# Reading the interface between a minibinder and a DUF4174 protein

The starting design is a 64-residue minibinder that lays two helices against a DUF4174 domain-containing protein from the Rhizobium/Agrobacterium group. All structures here are models, and every effect on binding comes from calculation rather than experiment.

Target sequence: MLKSLTAEIFGVDVDPRHGGASLADFEWRYRVLVIFPDSPNIEATRQASLLLAEADGLRERDLVVLEIGQTDVRVLFGPDEDLNPYAIRYDLDVADGFFSLLLVGKDGSVKIRSDEVVPCSTIFSLIDQKSAADRRVAN

Starting binder: SEEARKKAERYQEALIRAFLRLLRGAENPDVDEDDFKVDLRYFLSILRKYREFLREVKKEEEQQ

Predicted starting complex, target first:
């Protein structure tokens, strides 16, 4: 039995703590802010506006901002990538029809999961606190 | 109403997904405590909103 070939054929490792293959192009290089729009799209529009007003803060922290529509992914900030909205929803365990904001760390784990708009100060403080703690441990 | 029923179904799906994610995290010793709390808070937030939604639906039915 060729167990390594069957793993390669089915190739899907669903780990709730990992962003999955759908965001692999960003892993270890970027933190990913993922916006799932509501209907009507009020919270998603507000969240995006707050984030894009802080573009320098986003760039400083290696952040990408994605909006996950029903059939498409819009890269609101960061490098263009060909992304699958269905795979992202599946990998991140997100149901349709509700606003959600997620922060996926560089290690692929979810650091923020919110059904309400999150201020940039909250996002930046969380990232900055973890980065400072990581430097102290490294020393 | 039909819109209320559809919205209730969306809440129920969101709660089921969030709960299953929470259970997977609880059974995995490699999940760090802070990451587990993220999933717990999200589940509780959705649950609170669902309960509020059900109360509003009940109020609307009683006013008619």
């Amino acid at each position: 039995m060729l167990k390594s070939l069957t793993a390669e054929i089915f190739g899907v490792d669903v780990d709730p703590r990992h962003g999955g293959a759908s965001l692999a192009d960003f892993e270890w290089r970027y933190r990913v802010l993922v916006i799932f729009p509501d209907s009507p799209n009020i919270e998603a529009t507000r969240q995006a506006s707050l984030l894009l007003a802080e573009a320098d803060g986003l760039r400083e922290r290696d952040l990408v901002v994605l909006e996950i529509g029903q059939t498409d992914v819009r890269v609101l900030f960061g490098p263009d990538e060909d992304l699958n909205p269905y795979a992202i929803r599946y990998d991140l365990d997100v149901a349709d029809g509700f606003f959600s904001l997620l922060l996926v760390g560089k290690d692929g784990s979810v650091k923020i999961r919110s059904d309400e708009v999150v201020p940039c100060s909250t996002i930046f403080s969380l990232i900055d606190q973890k980065s400072a703690a990581d430097r102290r441990v490294a020393n | 109403s039909e819109e209320a029923r559809k919205k209730a179904e969306r809440y129920q799906e969101a709660l089921i997904r969030a709960f299953l994610r929470l259970l997977r995290g609880a059974e995995n010793p490699d999940v760090d405590e802070d990451d587990f709390k993220v999933d717990l808070r999200y589940f509780l937030s959705i649950l609170r909103k669902y309960r509020e939604f059900l109360r509003e639906v009940k109020k609307e039915e009683e006013q008619q």

On the binder's first helix, Arg10, Tyr11 and Ala14 gather around the target's Phe98, while Arg21 and Arg24 form salt bridges with its Asp93. The second helix runs along a target strand, from Lys111 to Ser114, and on to the loop carrying Asp115 and Glu116.

Each round alters the working design, the best so far, and is compared with it. Residues belong to the binder unless assigned to the target.

## Round 1: K7R

Does it matter which positive side chain sits early in the first helix? K7R is predicted to leave binding about the same. Neither lysine nor arginine holds a steady contact with the target here, and the starting sequence remains the working design.

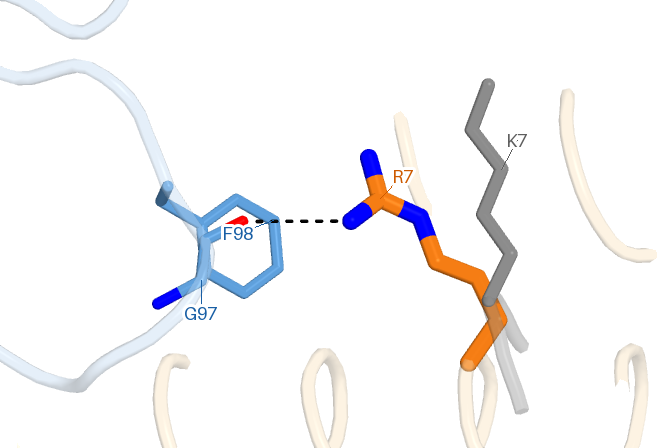
K7R near the target's Gly97 and Phe98, with the old side chain gray, the new one orange and target residues blue. These views use one predicted model apiece and draw its polar contacts as dashes; some don't hold up in repeat predictions, and the text doesn't count them.

## Round 2: R10L

What happens when a charged residue on the same helix becomes hydrophobic? R10L is predicted to boost binding. Arg10 rested against the target's Phe98, whereas Leu10 lies against the neighboring Gly97. A compact nonpolar side chain may suit this uncharged part of the loop better than a long, charged one. Leu10 joins the working design.

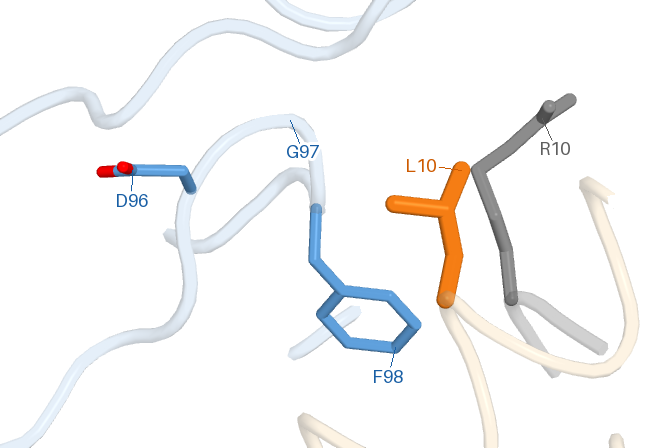
R10L beside the target's Asp96, Gly97 and Phe98.

## Round 3: K7R + R17M

How does arginine at position 7 fare when paired with methionine at 17? The variant is expected to be a stronger binder. Arg7 now hydrogen-bonds to the backbone of the target's Gly97 and leans on its Phe98. Arg17 touched only the target's Ala95, while Met17 spreads across Asp93, Val94 and Ala95.

K7R made no difference earlier, but that was before Leu10 arrived, so the gain cannot be assigned to either replacement alone. Both are carried forward.

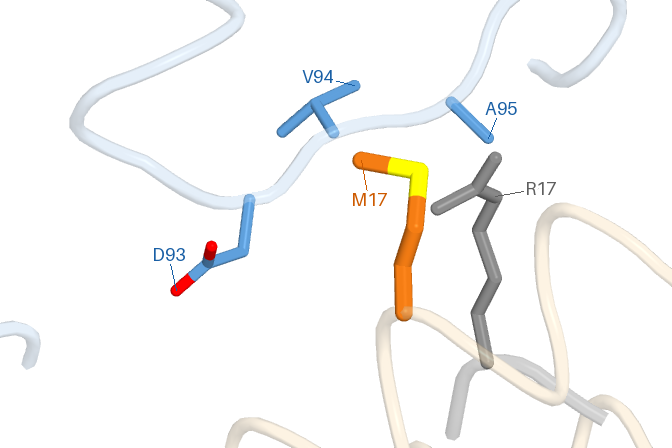
R17M with the target's Asp93, Val94 and Ala95.

## Round 4: Y11F + E27A

What follows from removing the hydroxyl of Tyr11 and the acidic group of Glu27 together? The pair is computed to be unfavorable. Phe11 meets the target's Phe98 just as tyrosine did, and position 27 has no lasting target contact in either form. The contacts do not explain the decline, and neither replacement is kept.

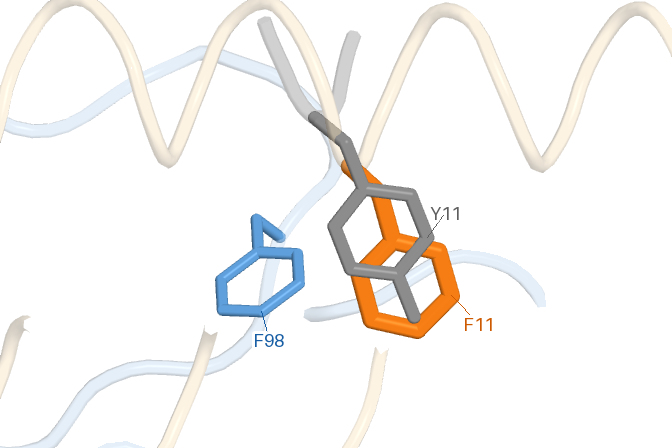
Y11F next to the target's Phe98.

## Round 5: I46M

On the second helix, how does a flexible, unbranched side chain compare with a branched one? I46M is predicted to be advantageous. Ile46 lay against the target's Asp115, and Met46 keeps that contact while also reaching its Phe98. Elsewhere, Asp34 gains a salt bridge with the target's Lys130.

Methionine's extra reach probably lets the second helix share in covering the aromatic ring that the first helix already contacts. Met46 enters the working design.

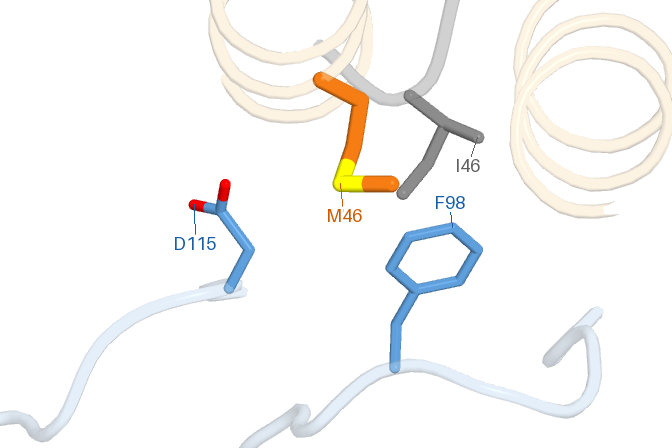
I46M with the target's Phe98 and Asp115.

## Round 6: D35A

How much does the charge on Asp35 contribute? D35A is predicted to be tolerated, with no clear change in binding. The salt bridge to the target's Lys111 disappears, as does Val38's contact with that lysine, while Arg21 gains a hydrogen bond to the target's Asp93 backbone. Surface salt bridges compete with water and often add little, which may be the case here. The working design keeps Asp35.

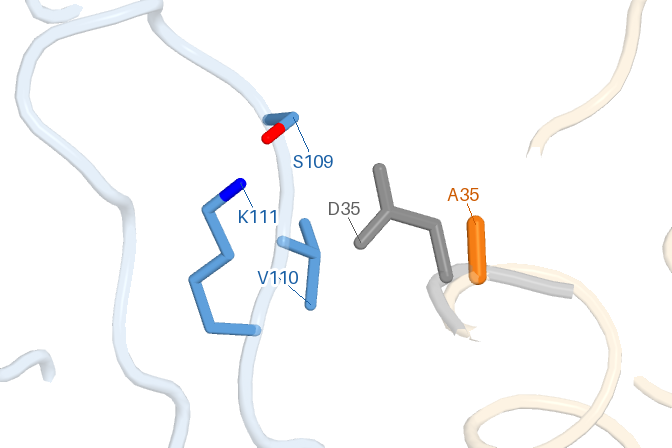
D35A near the target's Ser109, Val110 and Lys111.

## Round 7: M46Q

Can a polar side chain of similar length stand in for Met46? M46Q is predicted to diminish binding sharply. Gln46 keeps no steady hold on the target's Phe98 or Asp115, the binder shifts position, and Arg7 loses its hydrogen bond to the target's Gly97. Length alone is evidently insufficient, and the site seems to need the nonpolar character that isoleucine and methionine share. Met46 stays.

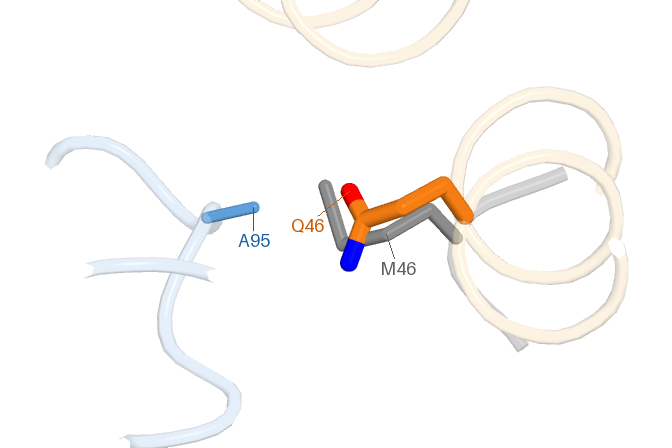
M46Q near the target's Ala95, with the old binder laid onto the new pose.

## Round 8: R21Q

Arg21 lies close to both a negative and a positive target residue, so what does a neutral side chain do there? R21Q is expected to give a much weaker binder. Arginine formed a salt bridge with the target's Asp93 and lay against its Arg113. Glutamine gives up both and touches the target's Pro16 instead, while Met17 loses contact with the target's Val94. The salt bridge and packing apparently outweigh any repulsion between the arginines, and Arg21 is retained.

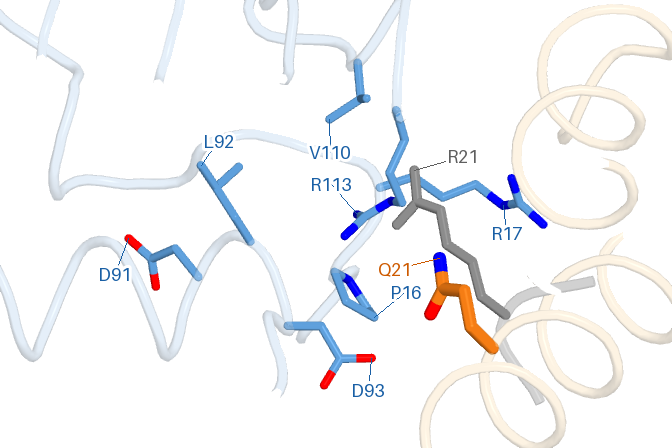
R21Q among the target's Pro16, Arg17, Asp91, Leu92, Asp93, Val110 and Arg113.

## Round 9: Y11F

What does phenylalanine at position 11 do by itself? Y11F is computed to be neutral. Either ring sits against the target's Phe98, so the hydroxyl appears dispensable. This points to E27A, or the combination, as the source of the decline in round 4, although the working design has since acquired Met46. Tyr11 remains in place.

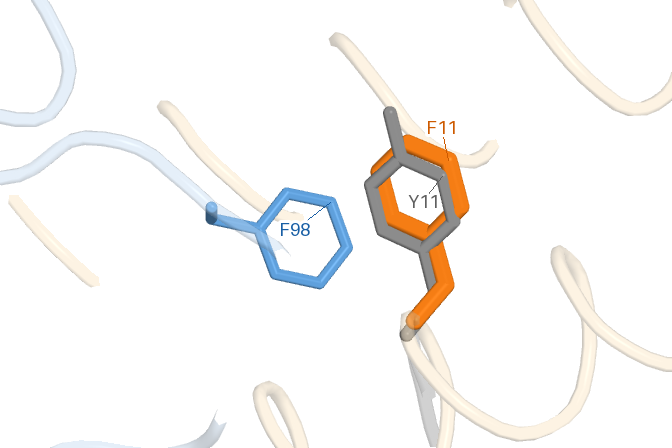
Y11F, made alone, beside the target's Phe98.

## Round 10: R7E + L20K

What if the first helix reverses its charge at position 7 and gains a charge at 20? Together these replacements are predicted to be severely damaging. Arg7 had engaged the target's Gly97 and Phe98, while Leu20 had no steady partner. The variant cannot be placed reliably on the target, so its contacts are unknown.

Glutamate cannot donate arginine's hydrogen bond to the backbone, which is one plausible cause, but Lys20 may also contribute. Both are dropped.

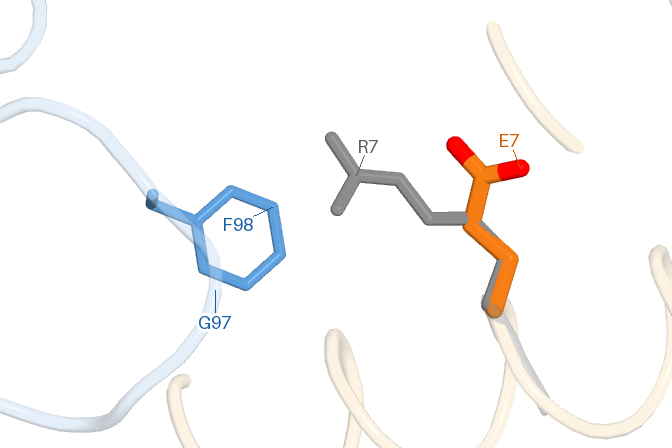
R7E near the target's Gly97 and Phe98, with the variant laid onto the earlier design's pose.

## Round 11: Y11W

How does position 11 respond to a larger aromatic ring? With Y11W, the design is expected to be a far weaker binder. Tyrosine sat against the target's Phe98, but with tryptophan no dependable binding arrangement emerges. Since phenylalanine is accepted, the fused rings may simply be too bulky for this space. The working design is unchanged.

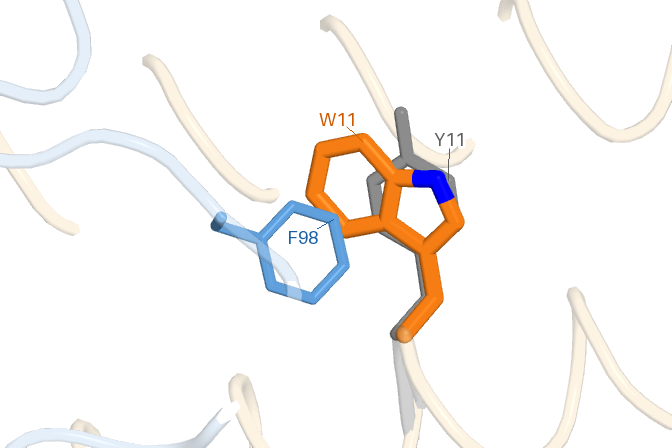
Y11W by the target's Phe98, with the variant superposed on the earlier design's pose.

## Round 12: Y42E

Could an acidic residue take the place of Tyr42 on the second helix? Y42E is computed to be strongly unfavorable. Tyrosine lay across the target's Arg113, Ser114 and Asp115, and the glutamate variant has no well-defined placement. Although glutamate might pair with that arginine, it removes a broad packing surface and would bring negative charge near the aspartate. Either could explain the loss, and Tyr42 stays.

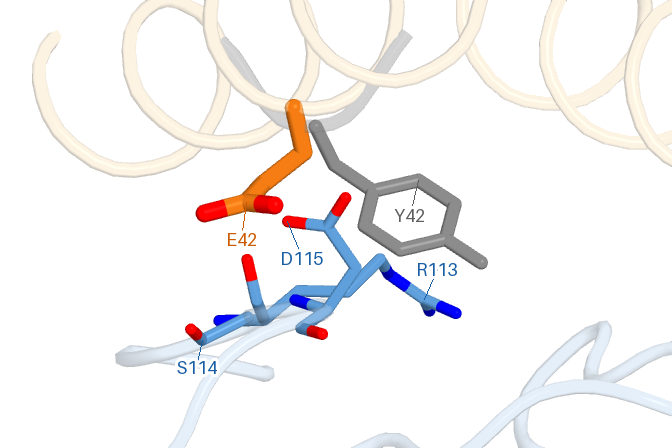
Y42E with the target's Arg113, Ser114 and Asp115, the variant overlaid on the earlier design's pose.

## Round 13: M17Q

What does exchanging methionine for glutamine do at position 17? M17Q is predicted to make little difference to binding. Met17 packed along the target's Asp93, Val94 and Ala95. Gln17 still touches that Asp93 and hydrogen-bonds to its side chain, as well as to the target backbone at Asp93 and Val94. Arg21 also gains a hydrogen bond to the target's Asp93 backbone.

Unlike glutamine at position 46, this amide finds polar partners, which probably compensate for the lost packing. Met17 is kept.

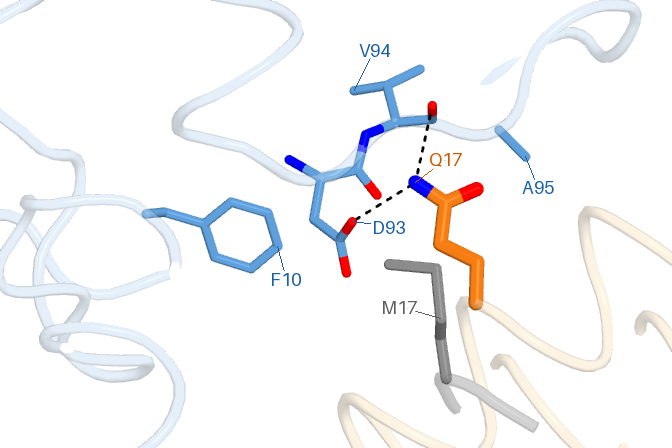
M17Q with the target's Phe10, Asp93, Val94 and Ala95.

## Round 14: R48N

What is the effect of shortening and neutralizing Arg48, late in the second helix? R48N is predicted to be tolerated, without a gain. Arginine only grazed the target's Glu116, and asparagine has no persistent contact. Farther away, Leu20, Arg24 and Glu27 meet the target's Phe10, Thr6 and Ser4, respectively, but these additions near its N-terminus bring no net benefit. The replacement is not adopted.

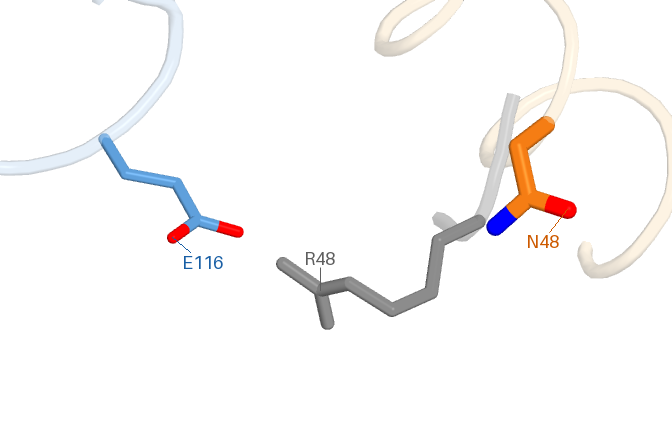
R48N near the target's Glu116.

## Round 15: Y11R

How does a positive side chain serve in place of the ring at position 11? Y11R is predicted to diminish binding greatly. Arg11 still touches the target's Phe98, and adds a salt bridge to its Asp38 and a backbone hydrogen bond at its Gly97. Tyr42 and Met46 also gain hydrogen bonds, to the target's Ser100 and Asp115.

However, Arg7 abandons the target's Gly97 and Phe98 for the backbone of its Ser39, and Leu10 loses the contact it had by now made with that Phe98. New polar bonds seem to be poor compensation for disturbing this cluster. Tyr11 is retained.

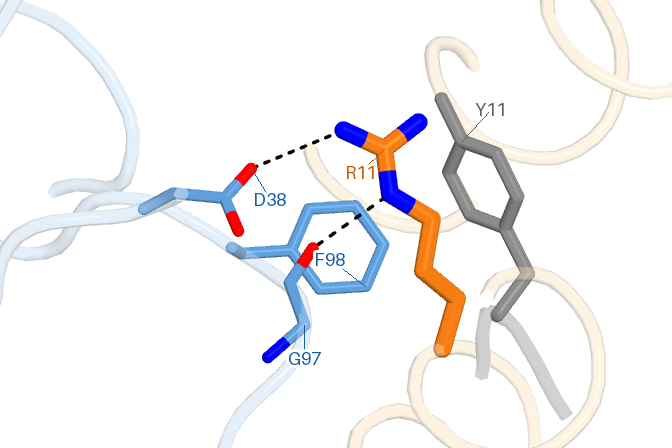
Y11R with the target's Asp38, Gly97 and Phe98.

## Round 16: R21I

Would hydrophobic packing serve at position 21? R21I is computed to be highly unfavorable. The model no longer settles on a trustworthy pose, and isoleucine has no way to reproduce arginine's salt bridge with the target's Asp93. Together with the glutamine result, this suggests a need for reach and positive charge. Arg21 stays.

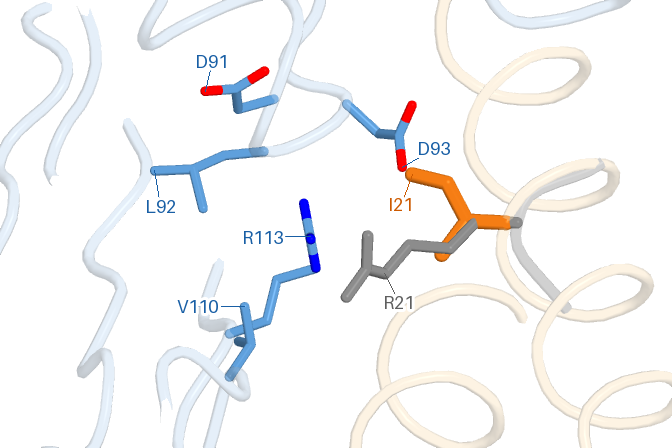
R21I near the target's Asp91, Leu92, Asp93, Val110 and Arg113, with the variant laid onto the earlier design's pose.

## Round 17: L20I

Does moving the branch point of Leu20 matter? L20I is expected to leave binding essentially unchanged. Leucine had no regular partner, and isoleucine touches the target's Thr6. That contact lies outside the main site and appears to add little, so the working design keeps leucine.

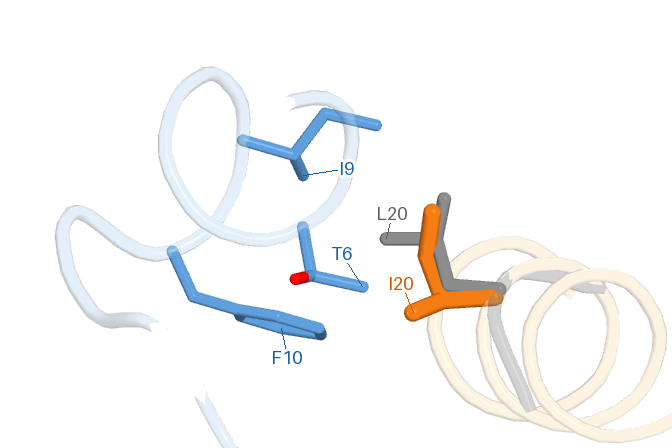
L20I near the target's Thr6, Ile9 and Phe10, with the old binder laid onto the new pose.

## Round 18: D39E + Y42F

What comes of lengthening Asp39 while removing the hydroxyl from Tyr42? The combination is predicted to be tolerated, with binding about level. Glu39 preserves the salt bridge to the target's Arg113 and also packs against it, while Phe42 covers the same stretch of target as tyrosine. Arg21 gains a hydrogen bond to the target's Asp93 backbone, and Asp34 loses its pairing with the target's Lys130.

Retaining the charge and the ring seems sufficient, although opposing effects could cancel. Neither replacement is carried forward.

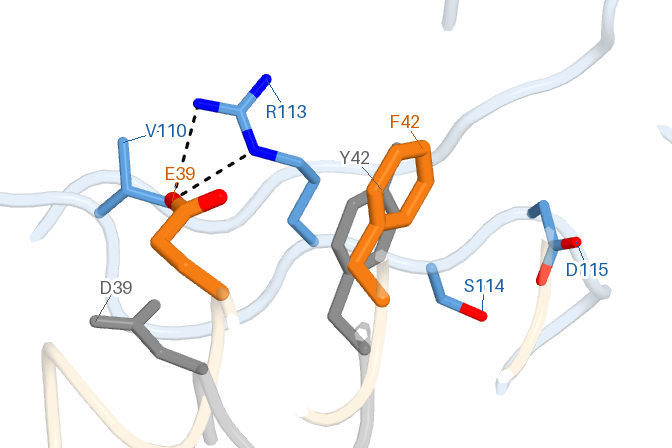
D39E + Y42F with the target's Val110, Arg113, Ser114 and Asp115.

## Round 19: M46P

What does proline, also nonpolar, do at position 46? M46P is expected to make a much weaker binder. Methionine spanned the target's Phe98 and Asp115, whereas the proline variant yields no convincing placement. Proline is short and lacks the backbone NH that helical hydrogen bonding requires, so it probably both loses the packing and distorts the helix. Met46 is kept.

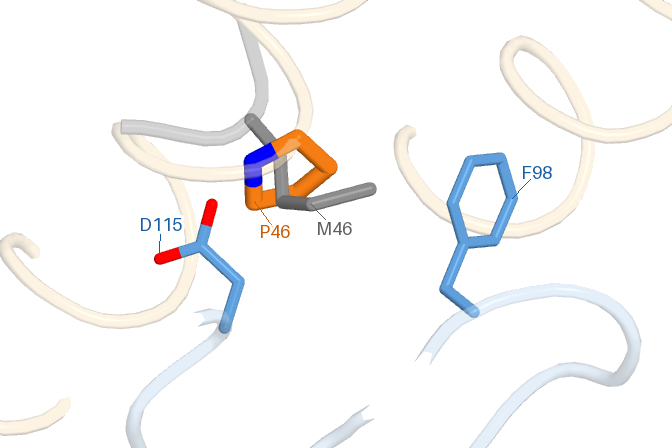
M46P near the target's Phe98 and Asp115, with the variant superposed on the earlier design's pose.

## What the predictions favor

The best design is the one reached in round 5, carrying K7R + R10L + R17M + I46M. It is expected to be a far stronger binder than the start, and its interface is modelled with confidence.

Final binder: SEEARKRAELYQEALIMAFLRLLRGAENPDVDEDDFKVDLRYFLSMLRKYREFLREVKKEEEQQ

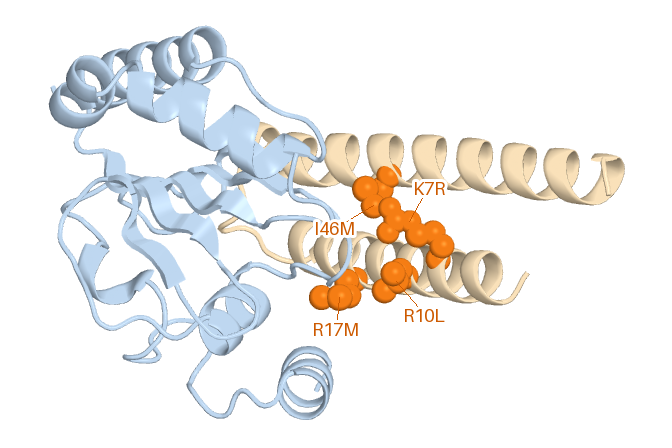
The whole final complex, with the target pale blue, the binder pale orange and the side chains that differ from the start as orange spheres.

The predictions favor a largely nonpolar cluster around the target's Phe98: leucine at 10, tyrosine or phenylalanine at 11, and methionine at 46, alongside Ala14. Arg7 borders the cluster and bonds to the target's Gly97 backbone, though its benefit is never isolated.

Beside the target's Asp93, they favor arginine at 21, with either methionine or glutamine at 17. Along the target's Arg113 to Asp115, they favor an aromatic ring at 42. Val38, an acidic residue at 39, Ser45 and Lys49 complete this face, though the need for each is untested. Asp35 and Arg48 appear less demanding.

The replacements to avoid, on these predictions, are tryptophan or arginine at 11, glutamine or isoleucine at 21, glutamate at 42, and glutamine or proline at 46, along with the pairs R7E + L20K and Y11F + E27A. Extra contacts at the margins appear to matter less than preserving the packing around the target's Phe98 and Arg21's salt bridge to its Asp93.